# Substitutions in a nanobody against a bacterial dehydratase

A methionine opens the target chain and lends its flexible, nonpolar side chain to a site that also includes a β-strand and neighboring loops. The target is a dehydratase from the Terrabacteria group, and the binder is a nanobody that meets it through the CDR1 and CDR3 loops.

Target sequence: MFFEDFEVGQVFTSQGRTITETDVVLFAGWSWDTNPPHTDAESMRDSRFGGRIAHGMLGISVAMGLASRLGVFEDSSIALLGIDEWRFTAPIRIGDTVRCRVEIVGARATSRGDAGILDRRFELRNQHDEVVQEGRIGLMVSRRPAD

Starting nanobody: QVQLVETGGGLVQPGGSLRLSCTASGFPFKYYVMNWVRQAPGKGLEWLSGINFNGGYTYYADSVKGRFTISRDNAKNTLYLQMNSLQPDDTAVYFCAKDKAVVNYDNNFTPRLNYWGQGTQVTVSS

A model of the two together, with the target as the first chain:
Amino acid sequence: MFFEDFEVGQVFTSQGRTITETDVVLFAGWSWDTNPPHTDAESMRDSRFGGRIAHGMLGISVAMGLASRLGVFEDSSIALLGIDEWRFTAPIRIGDTVRCRVEIVGARATSRGDAGILDRRFELRNQHDEVVQEGRIGLMVSRRPAD
Amino acid sequence: QVQLVETGGGLVQPGGSLRLSCTASGFPFKYYVMNWVRQAPGKGLEWLSGINFNGGYTYYADSVKGRFTISRDNAKNTLYLQMNSLQPDDTAVYFCAKDKAVVNYDNNFTPRLNYWGQGTQVTVSS
Repeated sequence: MFFEDFEVGQVFTSQGRTITETDVVLFAGWSWDTNPPHTDAESMRDSRFGGRIAHGMLGISVAMGLASRLGVFEDSSIALLGIDEWRFTAPIRIGDTVRCRVEIVGARATSRGDAGILDRRFELRNQHDEVVQEGRIGLMVSRRPAD
Repeated sequence: QVQLVETGGGLVQPGGSLRLSCTASGFPFKYYVMNWVRQAPGKGLEWLSGINFNGGYTYYADSVKGRFTISRDNAKNTLYLQMNSLQPDDTAVYFCAKDKAVVNYDNNFTPRLNYWGQGTQVTVSS
């Protein structure tokens, strides 16, 4: 889809993705975020979370991946513009399945008029339809190519 | 500008069949959930059926389940409704409708229609 195809109020809903222990271990390894909430199962068993939880930043990364798999942004995407008002509203536990909901909440042409800017509301929801993360991610998209 | 053009309506006898077609333009059809709705004389709109963007999931109202089949051809920008075992109370104007939902993998989808065509008349009369 190109800028002209997006309108405020459009909603996109991704497929589900199960978060595995392997995902959390690999994210801890390459990010160097080895804090005990993500790595120490014994200490987390008695915690308020009842076990290890995924990194907040793993959740954002998975939300972007799920949005990419929608296939509606890939042909027109120029640049991510920022992440705004992102909230971590519930934990992601190992074995949870998450799904991303994306809503177009703003759309405007650039001052040059050769591209558009999308204001997108993201919700990452678990298998209980509970919002675990939410926020805004701006995207610059190209206009439809001329003939 | 969104355009939806329904064809294939007409007069049929009870127990008969019709195939409706809807040609879409002015939007990227292959990304959208599409629906069929109808309006009987003196009644409101009744949602009949929906289909996800790639045709992998279909939805039916109980009133038409087992008799009607929704399908799509994304290469032709065309939506179809195969209607079998038609009865006099199926008499209505049938509309092809565009959903607000774009690429939806959720099986618990609720229709949210934002455009429909002029409709095609279906009359079932003995």

Every structure and every effect on binding here is a computational prediction, not a measurement. Numbering runs sequentially along each chain and follows no antibody scheme, and all substitutions are in the binder.

## Trial 1: Positions 31 and 32

CDR1 changes Y to E at position 31 and Y to F at position 32. Y31 rests on target M1 and V72, while Y32 hydrogen-bonds to target Q10.

The variant ranks far worse than the start and has no reliable pose. A charge beside nonpolar side chains is a plausible cause, but the substitutions are not tested separately.

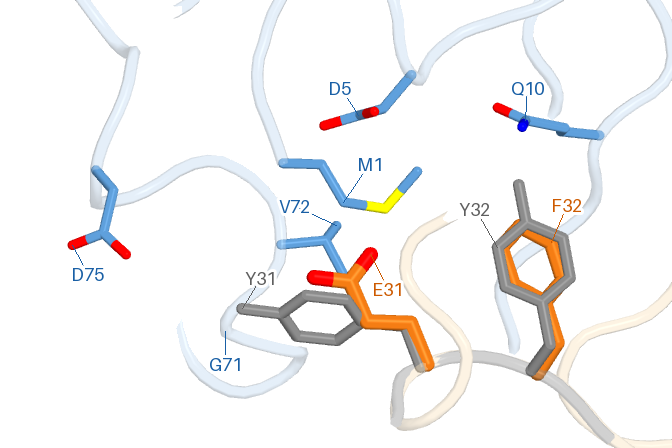
Y to E at position 31 and Y to F at position 32 are overlaid on the earlier pose near target M1, Q10 and V72, with old side chains gray, new ones orange and target residues blue. These views use one predicted model apiece and draw its polar contacts as dashes; the description keeps to bonds found in a majority of the models.

## Trial 2: Position 105

The substitution is Y to F at position 105, in CDR3. Y105 pairs its backbone with that of target T13, lies against S14 and Q15, and makes a backbone hydrogen bond to R99.

The change is computed to be unfavorable, and the pose becomes uncertain. Only the hydroxyl is removed, which suggests that it matters, though the contacts do not show why.

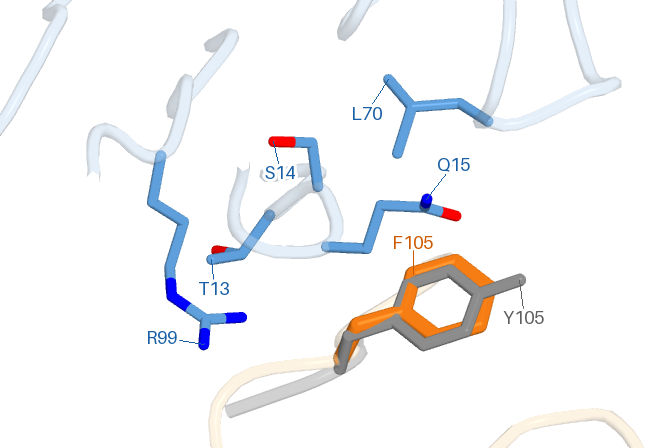
Y to F at position 105 is shown beside target T13, S14, Q15 and R99.

## Trial 3: Positions 28, 31, 32 and 104

This trial combines P to T at position 28, Y to L at 31, Y to D at 32 and N to R at 104. On the target, P28 touches D5, Y31 covers M1 and V72, Y32 bonds to Q10, and N104 grazes T13.

The variant underperforms badly in silico, so the start remains the running best. No dependable pose emerges. Repulsion between the new aspartate and target D5 is one possibility among several.

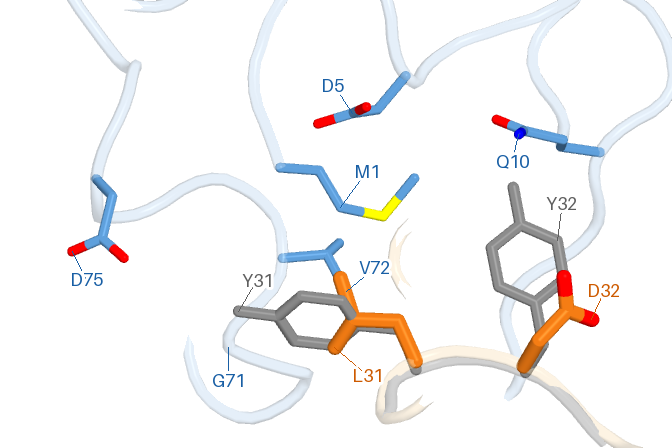
Y to L at position 31 and Y to D at position 32 are overlaid on the earlier pose near target M1, D5, Q10 and V72.

## Trial 4: Position 100

CDR3 changes K to L at position 100, where the lysine only brushes target Q10 and V11.

The variant is predicted to bind more tightly and becomes the running best. L100 packs against target E7, G9 and Q10 and forms a backbone hydrogen bond with V11. Binder Y32 gains contact with target M1 and the D5 backbone, and binder D106 with target T13. Leucine probably fits this surface better than a long, charged side chain, letting CDR3 settle along the strand.

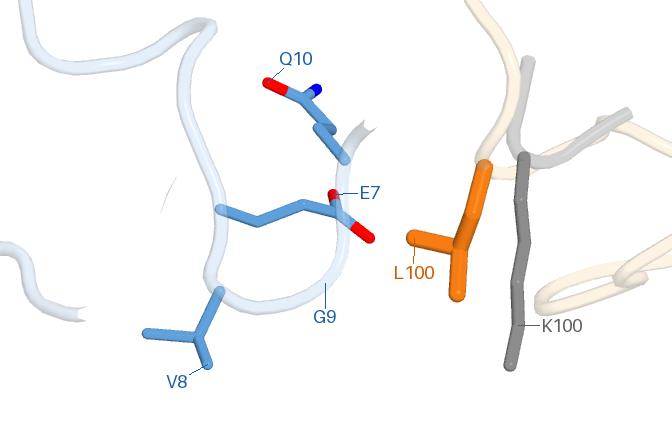
K to L at position 100 is shown with target E7, V8, G9 and Q10.

## Trial 5: Positions 31 and 114

The substitutions are Y to S at position 31 and N to H at position 114. Y31 contacts target M1 and V72, and N114, in CDR3, hydrogen-bonds to target E7.

The pair ranks far below the running best. H114 keeps the bond, but S31 finds no stable contact. Binder Y32 also loses target M1, and L100 loses target E7 and Q10. Serine may be too small to support the surrounding packing, although histidine could share the blame.

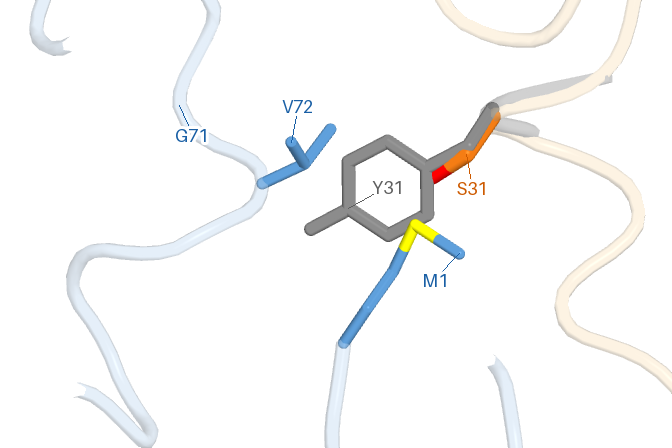
Y to S at position 31 is shown near target M1, G71 and V72.

## Trial 6: Positions 100 and 102

Here L to S at position 100 accompanies V to Y at position 102. L100 lies on target E7, G9 and Q10, V102 lies on target M1, Q10 and F12, and both bond to the backbone of target V11.

The changes are predicted to destabilize the complex greatly, and the binder cannot be placed with confidence. Serine likely gives up leucine's packing, while tyrosine may crowd the space that valine fills.

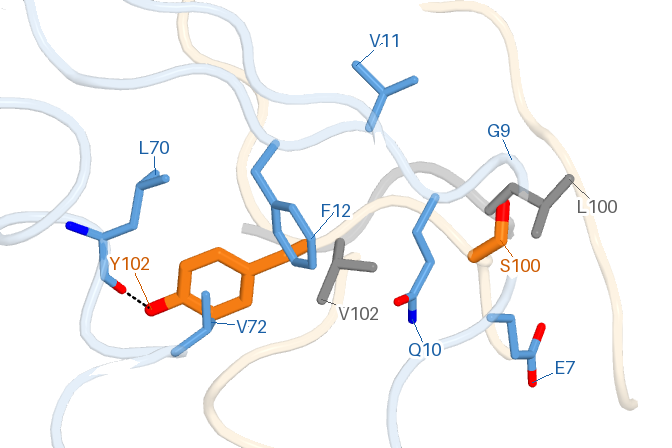
L to S at position 100 and V to Y at position 102 are shown with target E7, Q10, V11 and F12.

## Trial 7: Position 105

The substitution Y to N at position 105 replaces the ring that lies along target S14 and Q15.

This variant ranks far worse. N105 keeps the backbone bonds to target T13 and R99 and the contact with S14, and both it and binder N104 add hydrogen bonds to T13. However, contact with target Q15 disappears, and binder V103 leaves target V72. The added bonds apparently cannot repay the lost packing, perhaps because polar groups must shed water to form them.

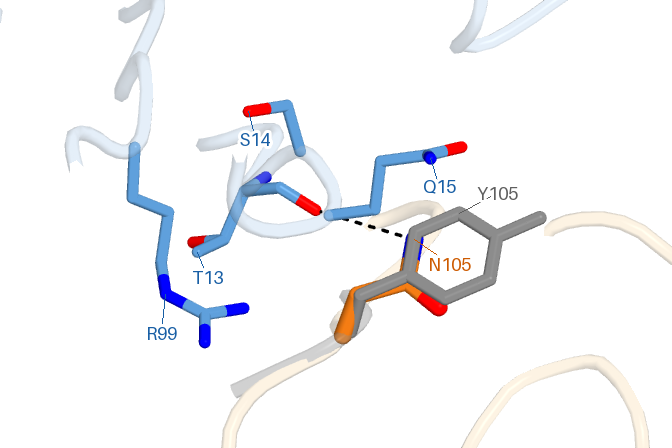
Y to N at position 105 is shown beside target T13, S14, Q15 and R99.

## Trial 8: Positions 28, 102, 105 and 112

This trial makes P to Y at position 28, V to L at 102, Y to E at 105 and R to I at 112. P28 touches target D5, V102 meets target M1, Q10 and F12, and Y105 follows target T13 to Q15. R112 sits near the similarly charged target R101.

The set is computed to be strongly unfavorable and yields no trustworthy pose. Any relief of charge repulsion is presumably outweighed by poorer fit elsewhere.

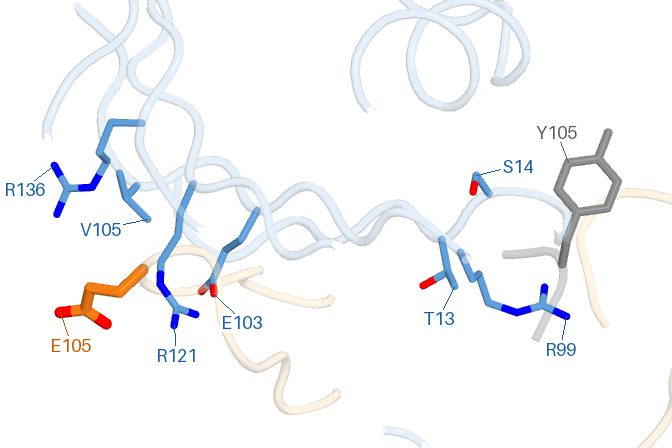
Y to E at position 105 is overlaid on the earlier pose near target T13, S14 and R99.

## Trial 9: Positions 32 and 98

The substitutions are Y to F at position 32 and K to R at position 98. Y32 touches target M1 and hydrogen-bonds to Q10 and the D5 backbone. K98, in CDR3, forms a salt bridge with target E7.

The pair outperforms the running best in silico and is carried forward with L100. F32 retains only the M1 contact, and R98 keeps the salt bridge. Binder Y115 now packs against and hydrogen-bonds to E7, while L100 loses contact with it. Arginine's broad charged group may reorganize this corner, but either substitution could supply the gain. The tolerance of F32 hints that E31 is the larger problem in trial 1.

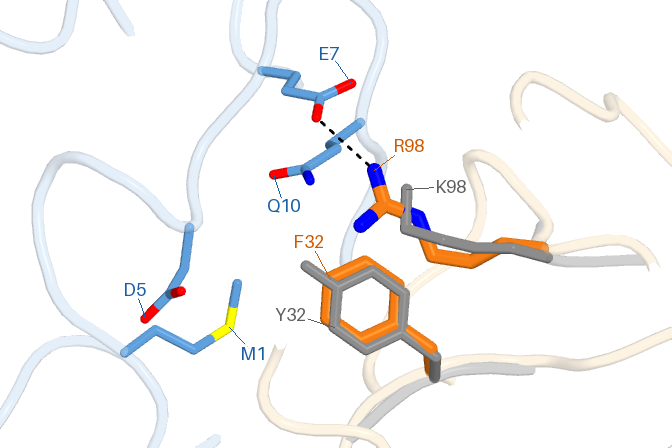
Y to F at position 32 and K to R at position 98 are shown with target M1, D5, E7 and Q10.

## Trial 10: Positions 31, 101, 106 and 114

This variant carries Y to M at position 31, A to T at 101, D to Q at 106 and N to S at 114. Y31 covers target M1 and V72, A101 grazes target V11, and N114 bonds to target E7. D106 rests on target T13 and R99, close to the acidic D129.

The combination ranks better and becomes the running best. M31 touches only M1, and the other new residues keep their predecessors' contacts. Binder L100 regains target E7 as Y115 loses it, and binder R112 leaves target R101 and bonds to the G9 backbone. Neutral Q106 plausibly relieves repulsion from D129, though its contribution is not isolated.

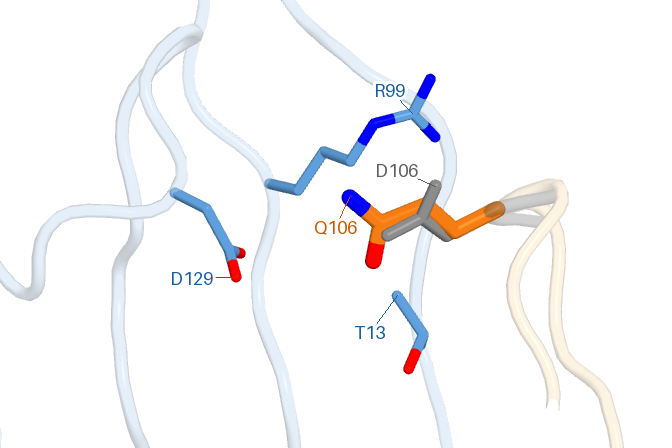
D to Q at position 106 is shown with target T13, R99 and D129.

## Trial 11: Positions 28 and 31

CDR1 changes P to L at position 28 and M to Y at position 31. P28 sits against target D5, and M31 against target M1.

The variant is predicted to bind more weakly. L28 adds contact with M1 and Y31 recovers target V72, but binder S114 loses its bond to target E7. Extra bulk in CDR1 may shift the binder at the expense of CDR3.

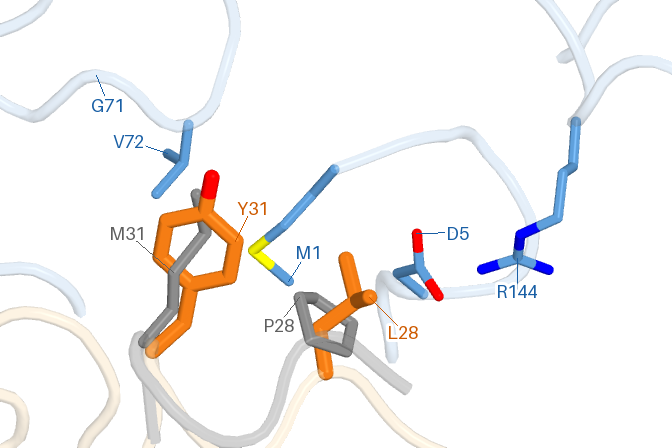
P to L at position 28 and M to Y at position 31 are shown near target M1, D5 and V72.

## Trial 12: Positions 27, 32, 105 and 114

The substitutions are F to Q at position 27, F to Y at 32, Y to W at 105 and S to R at 114. On the target, F27 skims D5, F32 touches M1, Y105 follows T13 to Q15, and S114 bonds to E7.

The design ranks far worse, with no reliable placement. Tryptophan may fit poorly where other replacements for Y105 also fare badly, but the cause remains unresolved.

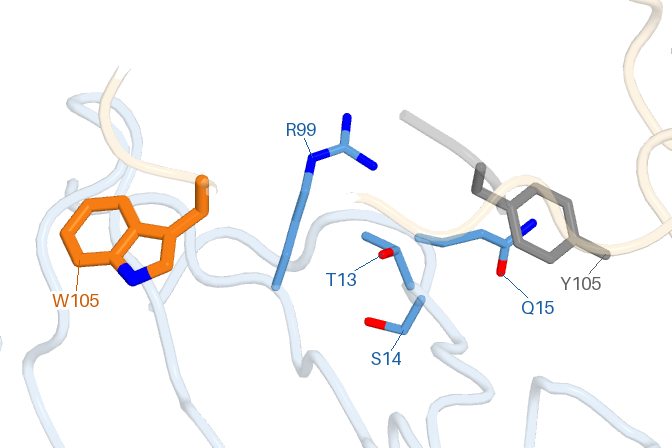
Y to W at position 105 is overlaid on the earlier pose near target T13, S14, Q15 and R99.

## Trial 13: Positions 31, 32, 98 and 102

This trial joins M to I at position 31, F to T at 32, R to K at 98 and V to P at 102. M31, F32 and V102 all touch target M1, R98 pairs with target E7, and V102 also bonds to the backbone of target V11.

The variant underperforms by a wide margin in silico, and its pose is uncertain. Proline lacks an amide hydrogen and may disrupt strand pairing, while the CDR1 changes could loosen the packing around M1.

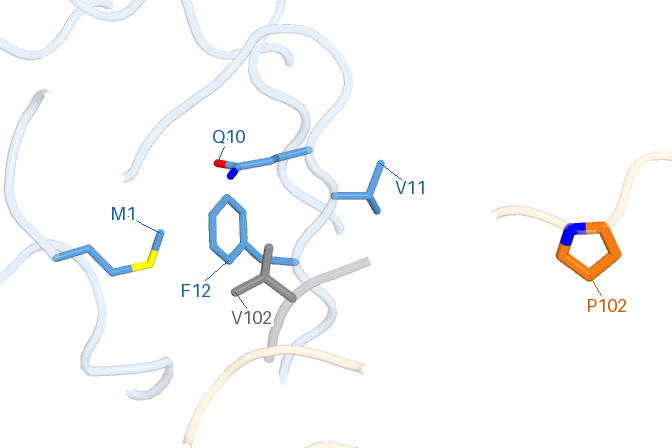
V to P at position 102 is overlaid on the earlier pose near target M1, Q10, V11 and F12.

## Trial 14: Position 114

The substitution is S to R at position 114, where serine hydrogen-bonds to target E7.

The variant ranks about the same, so S114 stays. R114 packs against E7 and forms a salt bridge with it. Binder Y115 also touches E7, and N104 replaces Q106 against target T13. The new bridge may add little because binder R98 already pairs with that charge.

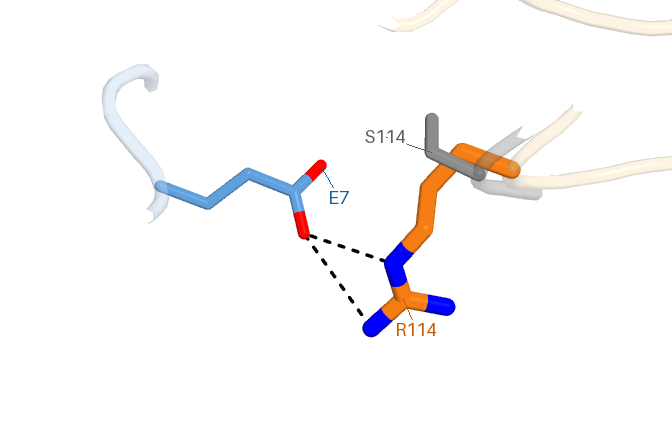
S to R at position 114 is shown with target E7.

## Trial 15: Positions 28, 103, 106 and 114

The changes are P to L at position 28, V to N at 103, Q to S at 106 and S to N at 114. V103 bonds to the backbone of target T13 and nestles against L70 and V72. P28 touches target D5, Q106 meets target T13 and R99, and S114 bonds to target E7.

The set is computed to be highly unfavorable, leaving no convincing pose. A polar asparagine facing L70 and V72 is a likely contributor, though the other changes may matter too.

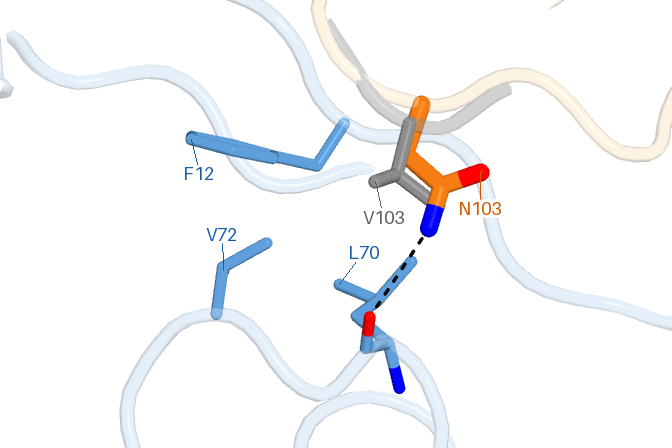
V to N at position 103 is shown near target F12, L70 and V72.

## What the predictions favor

The best design overall comes from trial 10 and ranks far better than the start. It differs from the start by carrying M31, F32, R98, L100, T101, Q106 and S114.

Final nanobody: QVQLVETGGGLVQPGGSLRLSCTASGFPFKMFVMNWVRQAPGKGLEWLSGINFNGGYTYYADSVKGRFTISRDNAKNTLYLQMNSLQPDDTAVYFCARDLTVVNYQNNFTPRLSYWGQGTQVTVSS

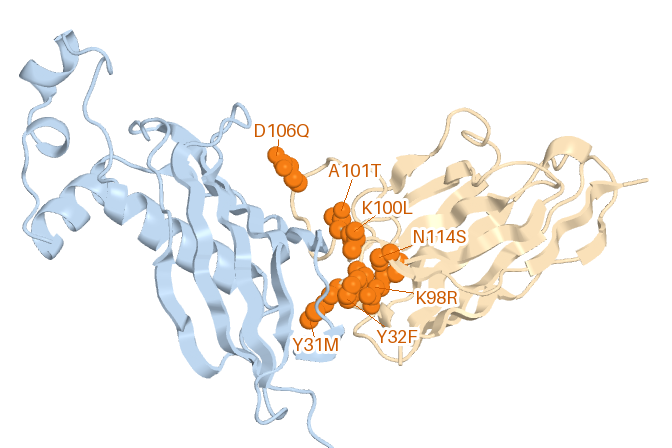
The final complex is shown with the target pale blue, the binder pale orange and side chains that differ from the start as orange spheres.

The predictions favor a CDR3 that pairs its backbone with target V11 and T13 through binder positions 100, 102, 103 and 105. Leucine suits 100, and compact nonpolar valines appear to suit 102 and 103. Tyrosine at 105 outranks both phenylalanine and asparagine.

Around that core, the favored binder places nonpolar side chains at 31 and 32 against target M1 and keeps proline at 28. It meets target E7 with a positive charge at 98 and a hydrogen-bond donor at 114, and it has a neutral residue at 106 near target D129.

Mostly on the evidence of combined substitutions, the predictions argue against small polar or acidic residues at 31 and 32, bulk or proline at 102, and a polar side chain at 103. They also caution against giving up packing for extra hydrogen bonds.